# Building a minibinder around a phenylalanine on a response regulator

A phenylalanine projects from a helix of our target, a response regulator from Oligoflexus. Nearby, a valine, a second phenylalanine and a loop proline extend the nonpolar surface, and charged side chains line its rim.

All structures and outcomes here are computational predictions, not experimental measurements.

Target sequence: MIASLPYKVAILDDDHFHRKVLERFCERFPWVKPYSFEAPKEALEVIRFERIPIVLVDIHMPGMFGDDVLRHCMALKQGIQAYVITGAENMVIADRCFDLGARIVIRKPVTQEAIEEALMDARVHLDRCNETIKKFARRKMEA

Starting minibinder, 71 residues: QRPLTEEEFEILIQAYIIAQAAKKEDRNPGYSVPAELIEETIRKAEKITDEELRREILEALYEVQRKQRAR

This is the structural model for those sequences.
């Protein structure tokens, strides 16, 4: 349920160069460990098994519609912080991604600033969860 | 696993923007990425000392050139 540093990030994107660019953007943050995937089925299996808490997903992936990928991630019920990357022409899909639980929808071309915003949003949430667990553990020891 | 230098990062971003614009070109026949911009970015990327990074960027830029020449 609660992740520890470095926070793992799953990058789901079928475009080879775009996937590499996203990895390089994430690598500028030493507290992040990126893992990238071309195929949604493989990504979902690894996200579940490794309990990856942060997901960056391109909603135009072969073999599965993008909102179905997001739906499957959220159905794992692992407290995943999901961020969607989409082309400009997909405004209707962006609204649907918010309904499915995406925290931020990022339009292509992706900027370093947009990635930083998403990662920091996830970090604030995950750090707060960890602090809450720490407070419960301290109270139990003092009792 | 190392962070990119600012110069390396700027070149990566420029190549990324070119690649994204080239995808738009495929869907809009009247739209074209300037060949001079692609060539300038290639020249900058060739000076990158990190071999893996240089290859990643150049392969993306060569792909854009190849598609343009095939049109």
């Amino acid at each position: 349920m609660i992740a520890s540093l470095p926070y793992k990030v799953a990058i789901l994107d079928d475009d080879h160069f775009h996937r590499k660019v996203l990895e390089r953007f994430c690598e500028r943050f030493p507290w992040v460990k990126p893992y990238s995937f071309e195929a949604p089925k493989e990504a979902l299996e690894v996200i579940r098994f490794e309990r990856i808490p942060i997901v960056l997903v391109d909603i135009h992936m072969p073999g599965m519609f993008g909102d179905d990928v997001l739906r499957h991630c959220m159905a794992l019920k692992q407290g995943i912080q999901a961020y969607v990357i989409t082309g400009a022409e997909n405004m209707v899909i962006a609204d649907r991604c918010f309904d499915l639980g995406a925290r931020i929808v990022i339009r292509k071309p992706v900027t370093q600033e947009a990635i930083e915003e998403a990662l920091m949003d996830a970090r604030v949430h995950l750090d707060r969860c960890n602090e809450t667990i720490k407070k419960f553990a301290r109270r139990k020891m003092e009792a | 696993q190392r962070p990119l230098t600012e110069e390396e990062f700027e070149i990566l971003i420029q190549a990324y923007i070119i690649a994204q614009a080239a995808k738009k070109e495929d869907r809009n026949p009247g739209y074209s990425v300037p060949a001079e911009l692609i060539e300038e970015t290639i020249r900058k990327a060739e000076k990158i000392t990190d071999e893996e990074l240089r290859r990643e960027i150049l392969e993306a830029l060569y792909e854009v050139q190849r598609k343009q020449r095939a049109r």

That first phenylalanine is target Phe17, and the starting binder surrounds it with Leu12, Ala15 and Ala19 from helix 1 and Ala60 from helix 3. Helix 1 also reaches target Phe25 and Arg28 toward one end, and target Pro109 and Asp15 toward the other. In between, binder Tyr16 hydrogen-bonds to target His18 and the backbone of Val110.

Every mutation is in the binder, and each variant is made from and compared with the current lead, initially the starting design.

## The nonpolar patch and helix 3

Binder Phe9, on helix 1, lies against target Phe25, Arg28 and Gln112. What happens with p.Phe9Asp? The modelled interface deteriorates sharply, and the binder can no longer be placed with confidence. Aspartate is short and charged, so it probably leaves target Phe25 uncovered and is costly to strip of water, even with an arginine nearby.

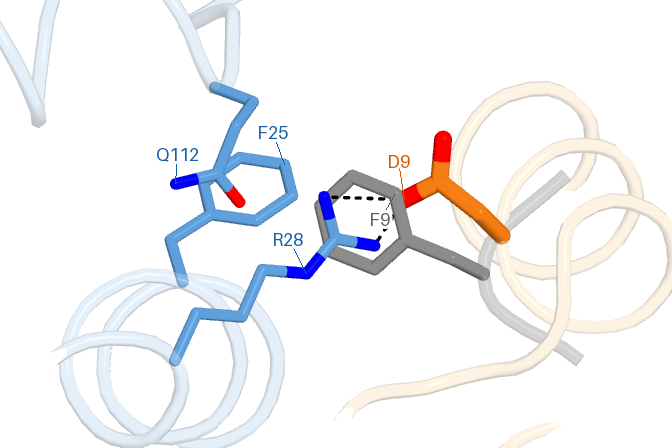
The p.Phe9Asp site, with the old side chain in gray, the new one in orange, and target Phe25, Arg28 and Gln112 in blue. In every panel, a dashed line is a polar contact in that particular model; the text counts only contacts that most of the models share.

On helix 3, binder Glu52 only grazes target Arg24. Does removing its charge with p.Glu52Gln matter? The predicted effect is neutral, and the mutation is not kept. Gln52 has no lasting partner, while binder Glu56 comes to rest against target Lys20. So marginal an approach between opposite charges was presumably worth little.

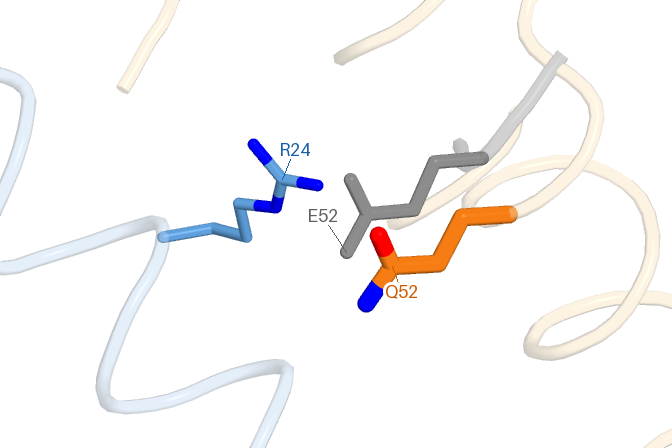
A close view of p.Glu52Gln with target Arg24.

Farther along helix 3, binder Ala60 sets its methyl group against target Phe17. What follows from p.Ala60Gly? The predicted effect is strongly negative, and no reliable binding arrangement emerges. Glycine removes the methyl and also makes a helix more flexible, and either change could undo the enclosure around target Phe17.

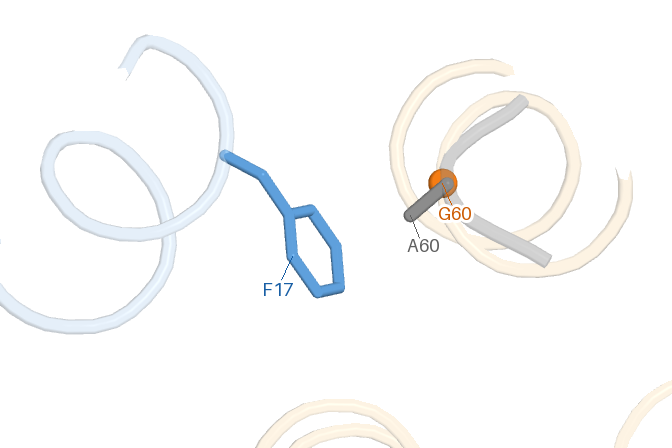
The mutation p.Ala60Gly beside target Phe17.

## The binder's periphery and N terminus

Binder Ser32 sits in a loop, with no regular contact with the target. How does p.Ser32Ala fare? The modelled interface is about as good as before, so serine stays. Alanine does not engage the target either. Binder Glu56 again meets target Lys20, with no evident benefit.

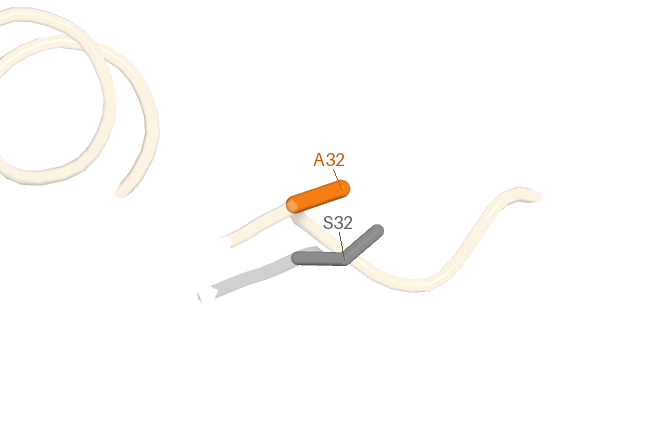
The site of p.Ser32Ala, with no target residue near enough to draw.

Binder Gln14 belongs to helix 1 but has no steady partner across the interface. What does the more hydrophobic p.Gln14Ile do? It leaves the prediction essentially unchanged and is set aside. Ile14 also finds no partner, although the contact between binder Glu56 and target Lys20 appears here too. A nonpolar side chain presumably needs a surface to cover before it can contribute.

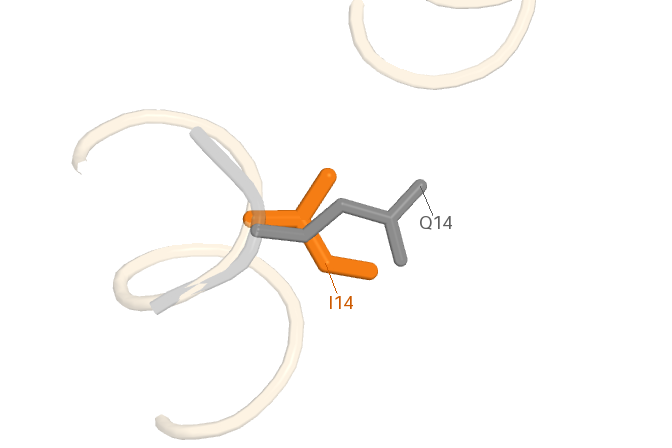
The mutation p.Gln14Ile, with no target residue in drawing range.

At the start of the chain, binder Gln1 lies in a loop and holds no lasting contact with the target. What should we expect from p.Gln1Ser? The modelled interface improves, and this variant becomes the current lead. Ser1 hydrogen-bonds to target Glu27. A short polar residue may anchor the terminus at the charged rim while giving up little freedom of movement.

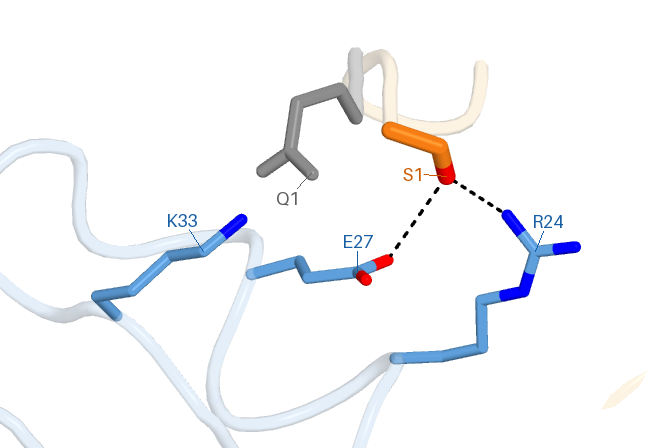
The mutation p.Gln1Ser with target Arg24, Glu27 and Lys33.

## Helix 1 and the target's proline loop

Binder Ser1 now bonds to target Glu27. On helix 1, Ile17 and Gln20 lean on target Pro109, while binder Lys24 has no stable partner. What comes of p.Ser1Gln/p.Ile17Pro/p.Gln20Glu/p.Lys24Tyr? The predicted effect is large and negative, and the set is discarded.

Gln1 keeps a hydrogen bond to target Glu27 and lies along target Arg24. Glu20 meets target His18 and Pro109, Tyr24 reaches target Gly87, and binder Tyr16 picks up target Phe25. However, Pro17 hardly reaches target Pro109, and binder Ile13 and Ala15 lose target Phe25 and Phe17, respectively. The new proline is a natural suspect because it interrupts a helix's backbone hydrogen bonds, but this variant cannot single it out.

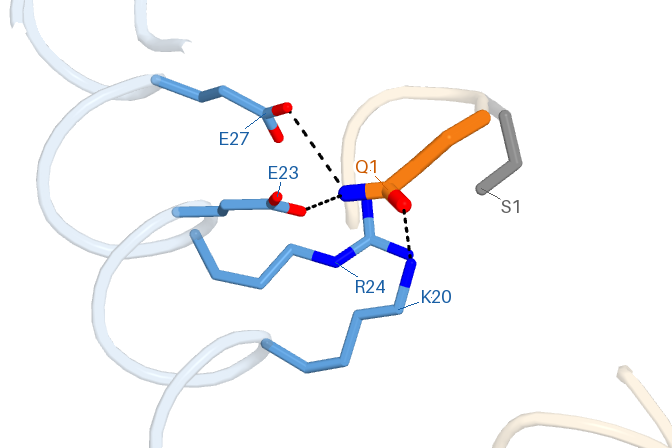
The p.Ser1Gln site with target Lys20, Glu23, Arg24 and Glu27, the old binder superimposed on the new pose.

The current lead still has Ile17 against target Pro109. Does its isomer, introduced by p.Ile17Leu, behave any differently? It does: the predicted effect is positive, and leucine is carried forward. Leu17 touches the same proline, so the contacts alone do not explain the gain. Leucine may fit the ring more comfortably, and it generally suits a helix better than beta-branched isoleucine does.

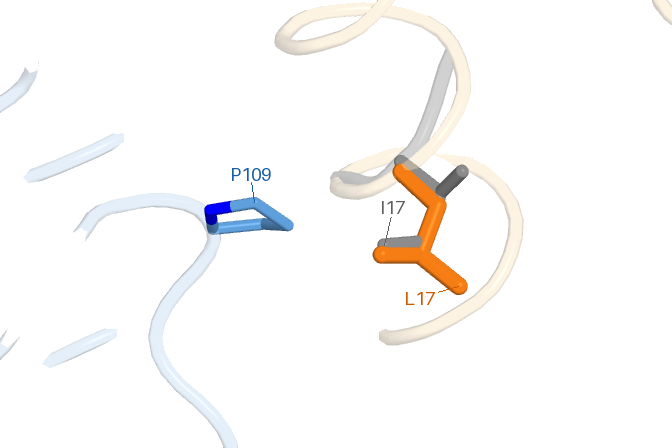
A close view of p.Ile17Leu against target Pro109.

Along helix 1, Phe9 contacts target Phe25, Arg28 and Gln112, and Leu12 contacts target Phe17, Val21 and Arg24. Binder Ala15 also touches target Phe17, while binder Lys24 remains unengaged. How does the design respond to p.Phe9Ile/p.Leu12Tyr/p.Ala15Glu/p.Lys24His? The modelled interface deteriorates severely, leaving no trustworthy pose to inspect. Losing a ring at one site, adding bulk at another and placing a charge beside target Phe17 could each spoil the nonpolar fit, and their shares cannot be separated.

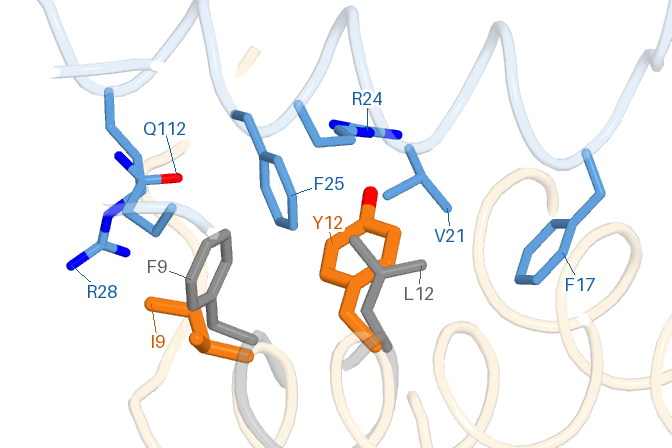
The mutations p.Phe9Ile/p.Leu12Tyr, overlaid on the earlier design's pose, with target Phe17, Val21, Arg24, Phe25, Arg28 and Gln112.

Binder Gln20 rests on target Pro109, and so far it has changed only in company. What does p.Gln20Glu do alone? The modelled interface improves, and Glu20 joins the current lead. It still lies against the proline, with no new bond to account for the result. One possibility is longer-range attraction to nearby target Lys108. Notice that a mutation from a rejected combination can still be useful.

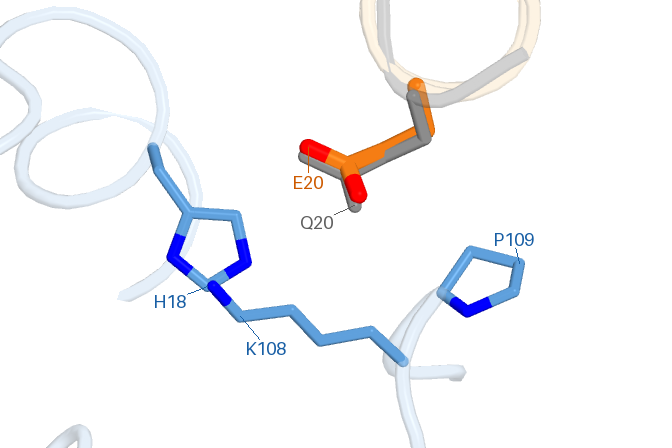
The mutation p.Gln20Glu with target His18, Lys108 and Pro109.

## Around target Phe17

Binder Glu56, on helix 3, began in a salt bridge with target Arg24 and in the current lead lies against target Lys20. What if p.Glu56Lys reverses its charge? A strongly negative predicted effect follows, and the binder's position becomes uncertain. The likely cause is repulsion, since the new lysine would face a rim that already carries those positive target residues.

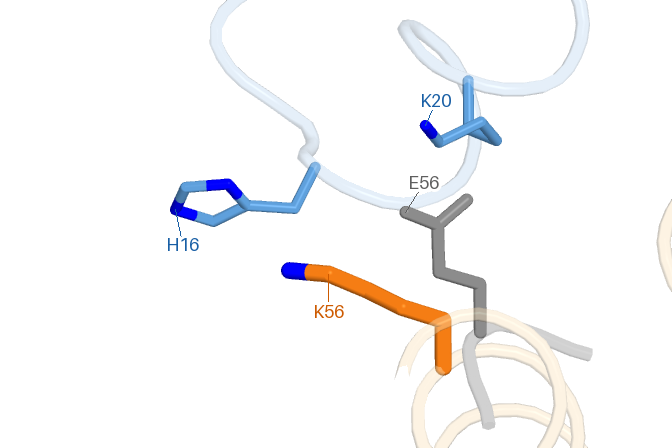
The p.Glu56Lys site with target His16 and Lys20.

Binder Ala15 touches target Phe17 from helix 1. How does a longer nonpolar side chain, p.Ala15Met, fare there? The modelled interface deteriorates greatly, and no dependable pose is found. Methionine often pairs well with aromatic rings, so the trouble is probably space. Alanine seems to let the helix approach closely, which would also fit the earlier result for the combination containing Glu15.

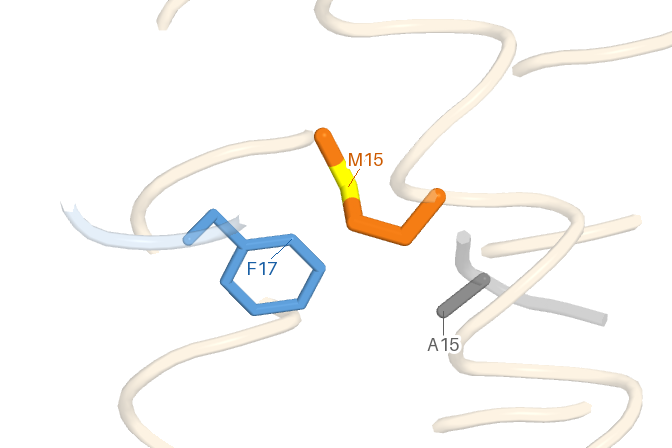
A close view of p.Ala15Met with target Phe17.

## The ends of helix 1 and the surface of helix 2

At the far end of helix 1, binder Arg27 has no persistent target contact. What does a large aromatic ring, p.Arg27Trp, change? The predicted effect is negligible, and arginine is retained. Trp27 establishes no steady contact either, so its broad surface apparently goes unused.

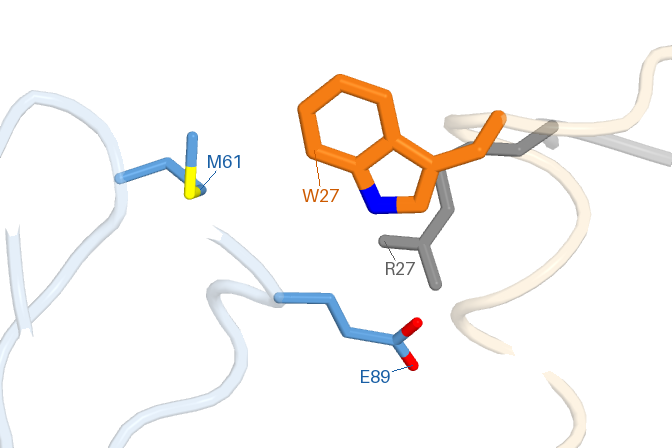
The mutation p.Arg27Trp with target Met61 and Glu89.

Binder Lys44, on helix 2, likewise has no partner on the target. Does neutralizing it with p.Lys44Gln shift anything? The modelled interface holds level, and the current lead stands. Gln44 stays clear of the target, probably too far away for this one charge to count for much.

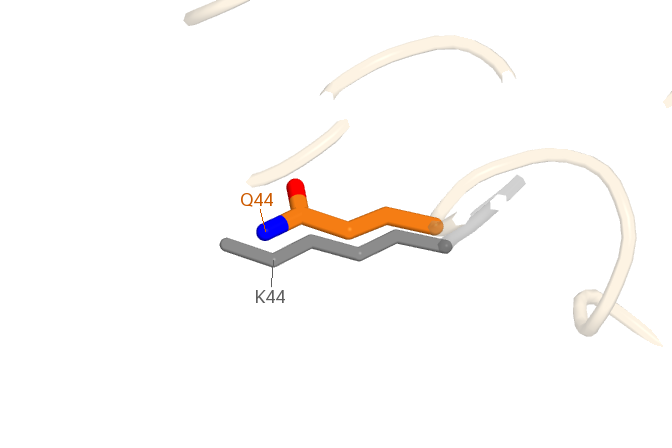
The site of p.Lys44Gln, too distant for any target residue to be drawn.

Near the beginning of helix 1, Phe9 still meets target Phe25, Arg28 and Gln112. What about a small, uncharged replacement, p.Phe9Thr? The predicted effect is heavily negative. Thr9 merely brushes target Arg28, and binder Glu6 loses its salt bridge to that arginine. Together with the aspartate result, this suggests that the missing ring matters regardless of charge: it may both cover target Phe25 and hold Arg28 in position.

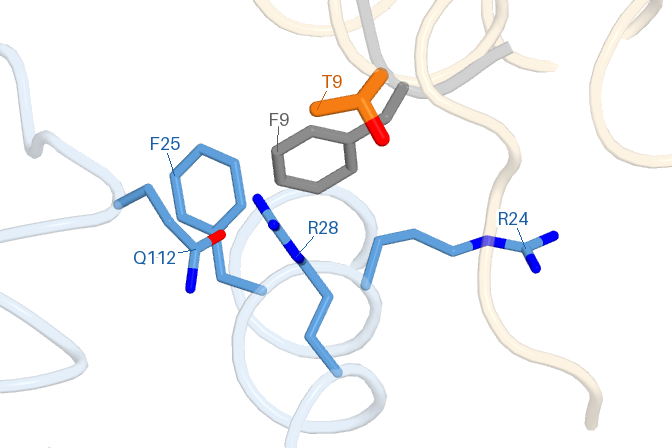
The mutation p.Phe9Thr with target Arg24, Phe25, Arg28 and Gln112.

## The charged rim and the outer surface

Binder Ala21 on helix 1 and Glu40 and Lys44 on helix 2 make no steady target contacts, whereas Glu56 lies against target Lys20. What results from p.Ala21Glu/p.Glu40Lys/p.Lys44Ile/p.Glu56Asp? The modelled interface improves, and the whole set enters the current lead.

Glu21, Lys40 and Ile44 remain unengaged, and Asp56 only skims target His16, Phe17 and Lys20. These contacts offer no clear explanation, and no single mutation can take the credit. Unlike lysine, aspartate preserves the negative charge at binder position 56, which may be why it is tolerated.

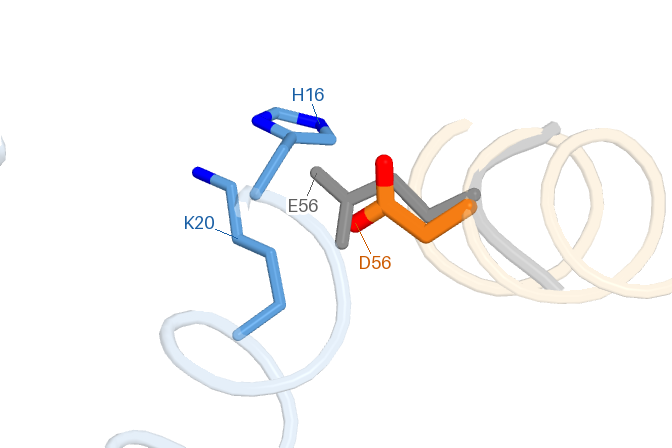
The p.Glu56Asp site with target His16 and Lys20.

Binder Ser32 still sits in its loop without a target partner. What does an added methyl group, p.Ser32Thr, bring? The predicted effect is again neutral, and serine remains. Threonine, like alanine before it, stays out of contact, suggesting that small changes here have little bearing on the interface.

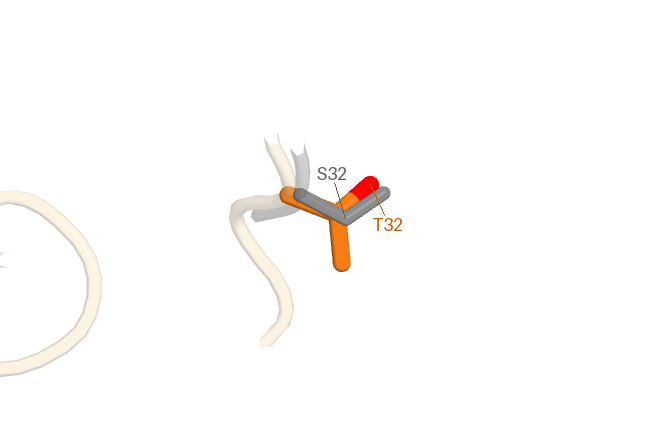
The mutation p.Ser32Thr, with no target residue close enough to show.

Binder Lys23, on helix 1, forms a salt bridge with target Asp15 but also sits near the like charge of target Lys108. Which way does p.Lys23Tyr tip the balance? The modelled interface deteriorates markedly, so lysine stays. Tyr23 finds no stable contact. The salt bridge appears to be worth more than any relief from repulsion.

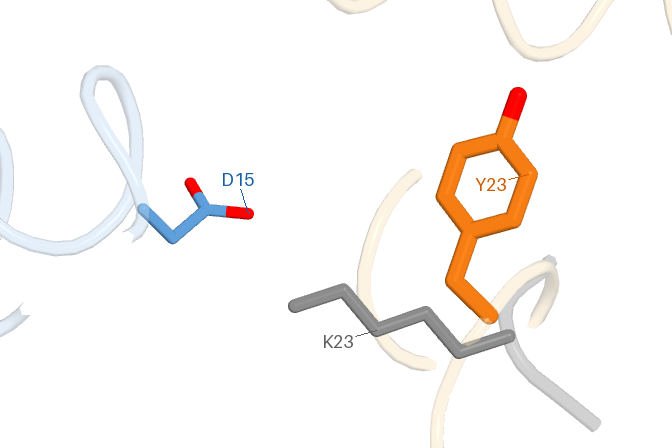
A close view of p.Lys23Tyr with target Asp15.

## The interface as a whole

The best design carries p.Gln1Ser/p.Ile17Leu/p.Gln20Glu/p.Ala21Glu/p.Glu40Lys/p.Lys44Ile/p.Glu56Asp. Its interface is modelled with confidence and is predicted to be far better than that of the starting design.

Final sequence: SRPLTEEEFEILIQAYLIAEEAKKEDRNPGYSVPAELIEKTIRIAEKITDEELRRDILEALYEVQRKQRAR

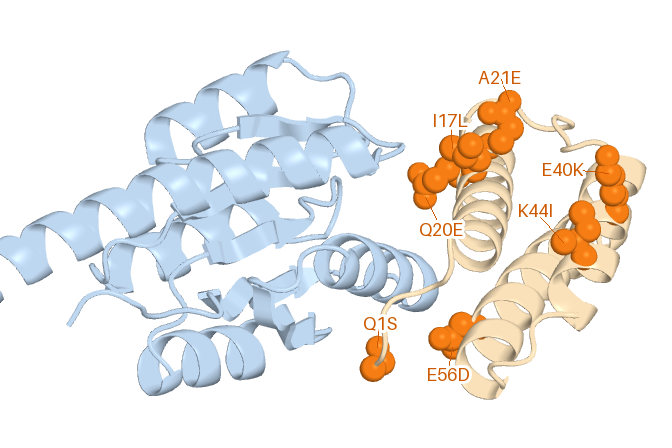
The final complex, with the target in pale blue, the binder in pale orange, and side chains that differ from the start as orange spheres.

What, then, does this target want? The predictions favor a continuous helix whose side chains match the relief of the nonpolar patch. Binder position 9 calls for a large ring, phenylalanine, against target Phe25, whereas positions 15 and 60 call for alanine beside target Phe17. Binder Leu4, Leu12, Ile13, Tyr16 and Ala19 complete the packing, though none is varied alone. Against target Pro109, the models prefer leucine at binder position 17 and glutamate at 20.

At the rim, the predictions favor complementary polar groups: binder Ser1 hydrogen-bonding to target Arg24 and Glu27, binder Lys23 paired with target Asp15, and an acidic side chain at binder position 56. The salt bridge from binder Glu6 to target Arg28 also persists in the final model.

The predictions argue against shrinking binder Phe9, enlarging Ala15, reducing Ala60 to glycine, giving up the Lys23 salt bridge or making position 56 positive, and probably against proline within helix 1. Single mutations at binder positions 14, 27, 32, 44 and 52, which leave the new side chain without a target partner, make little predicted difference.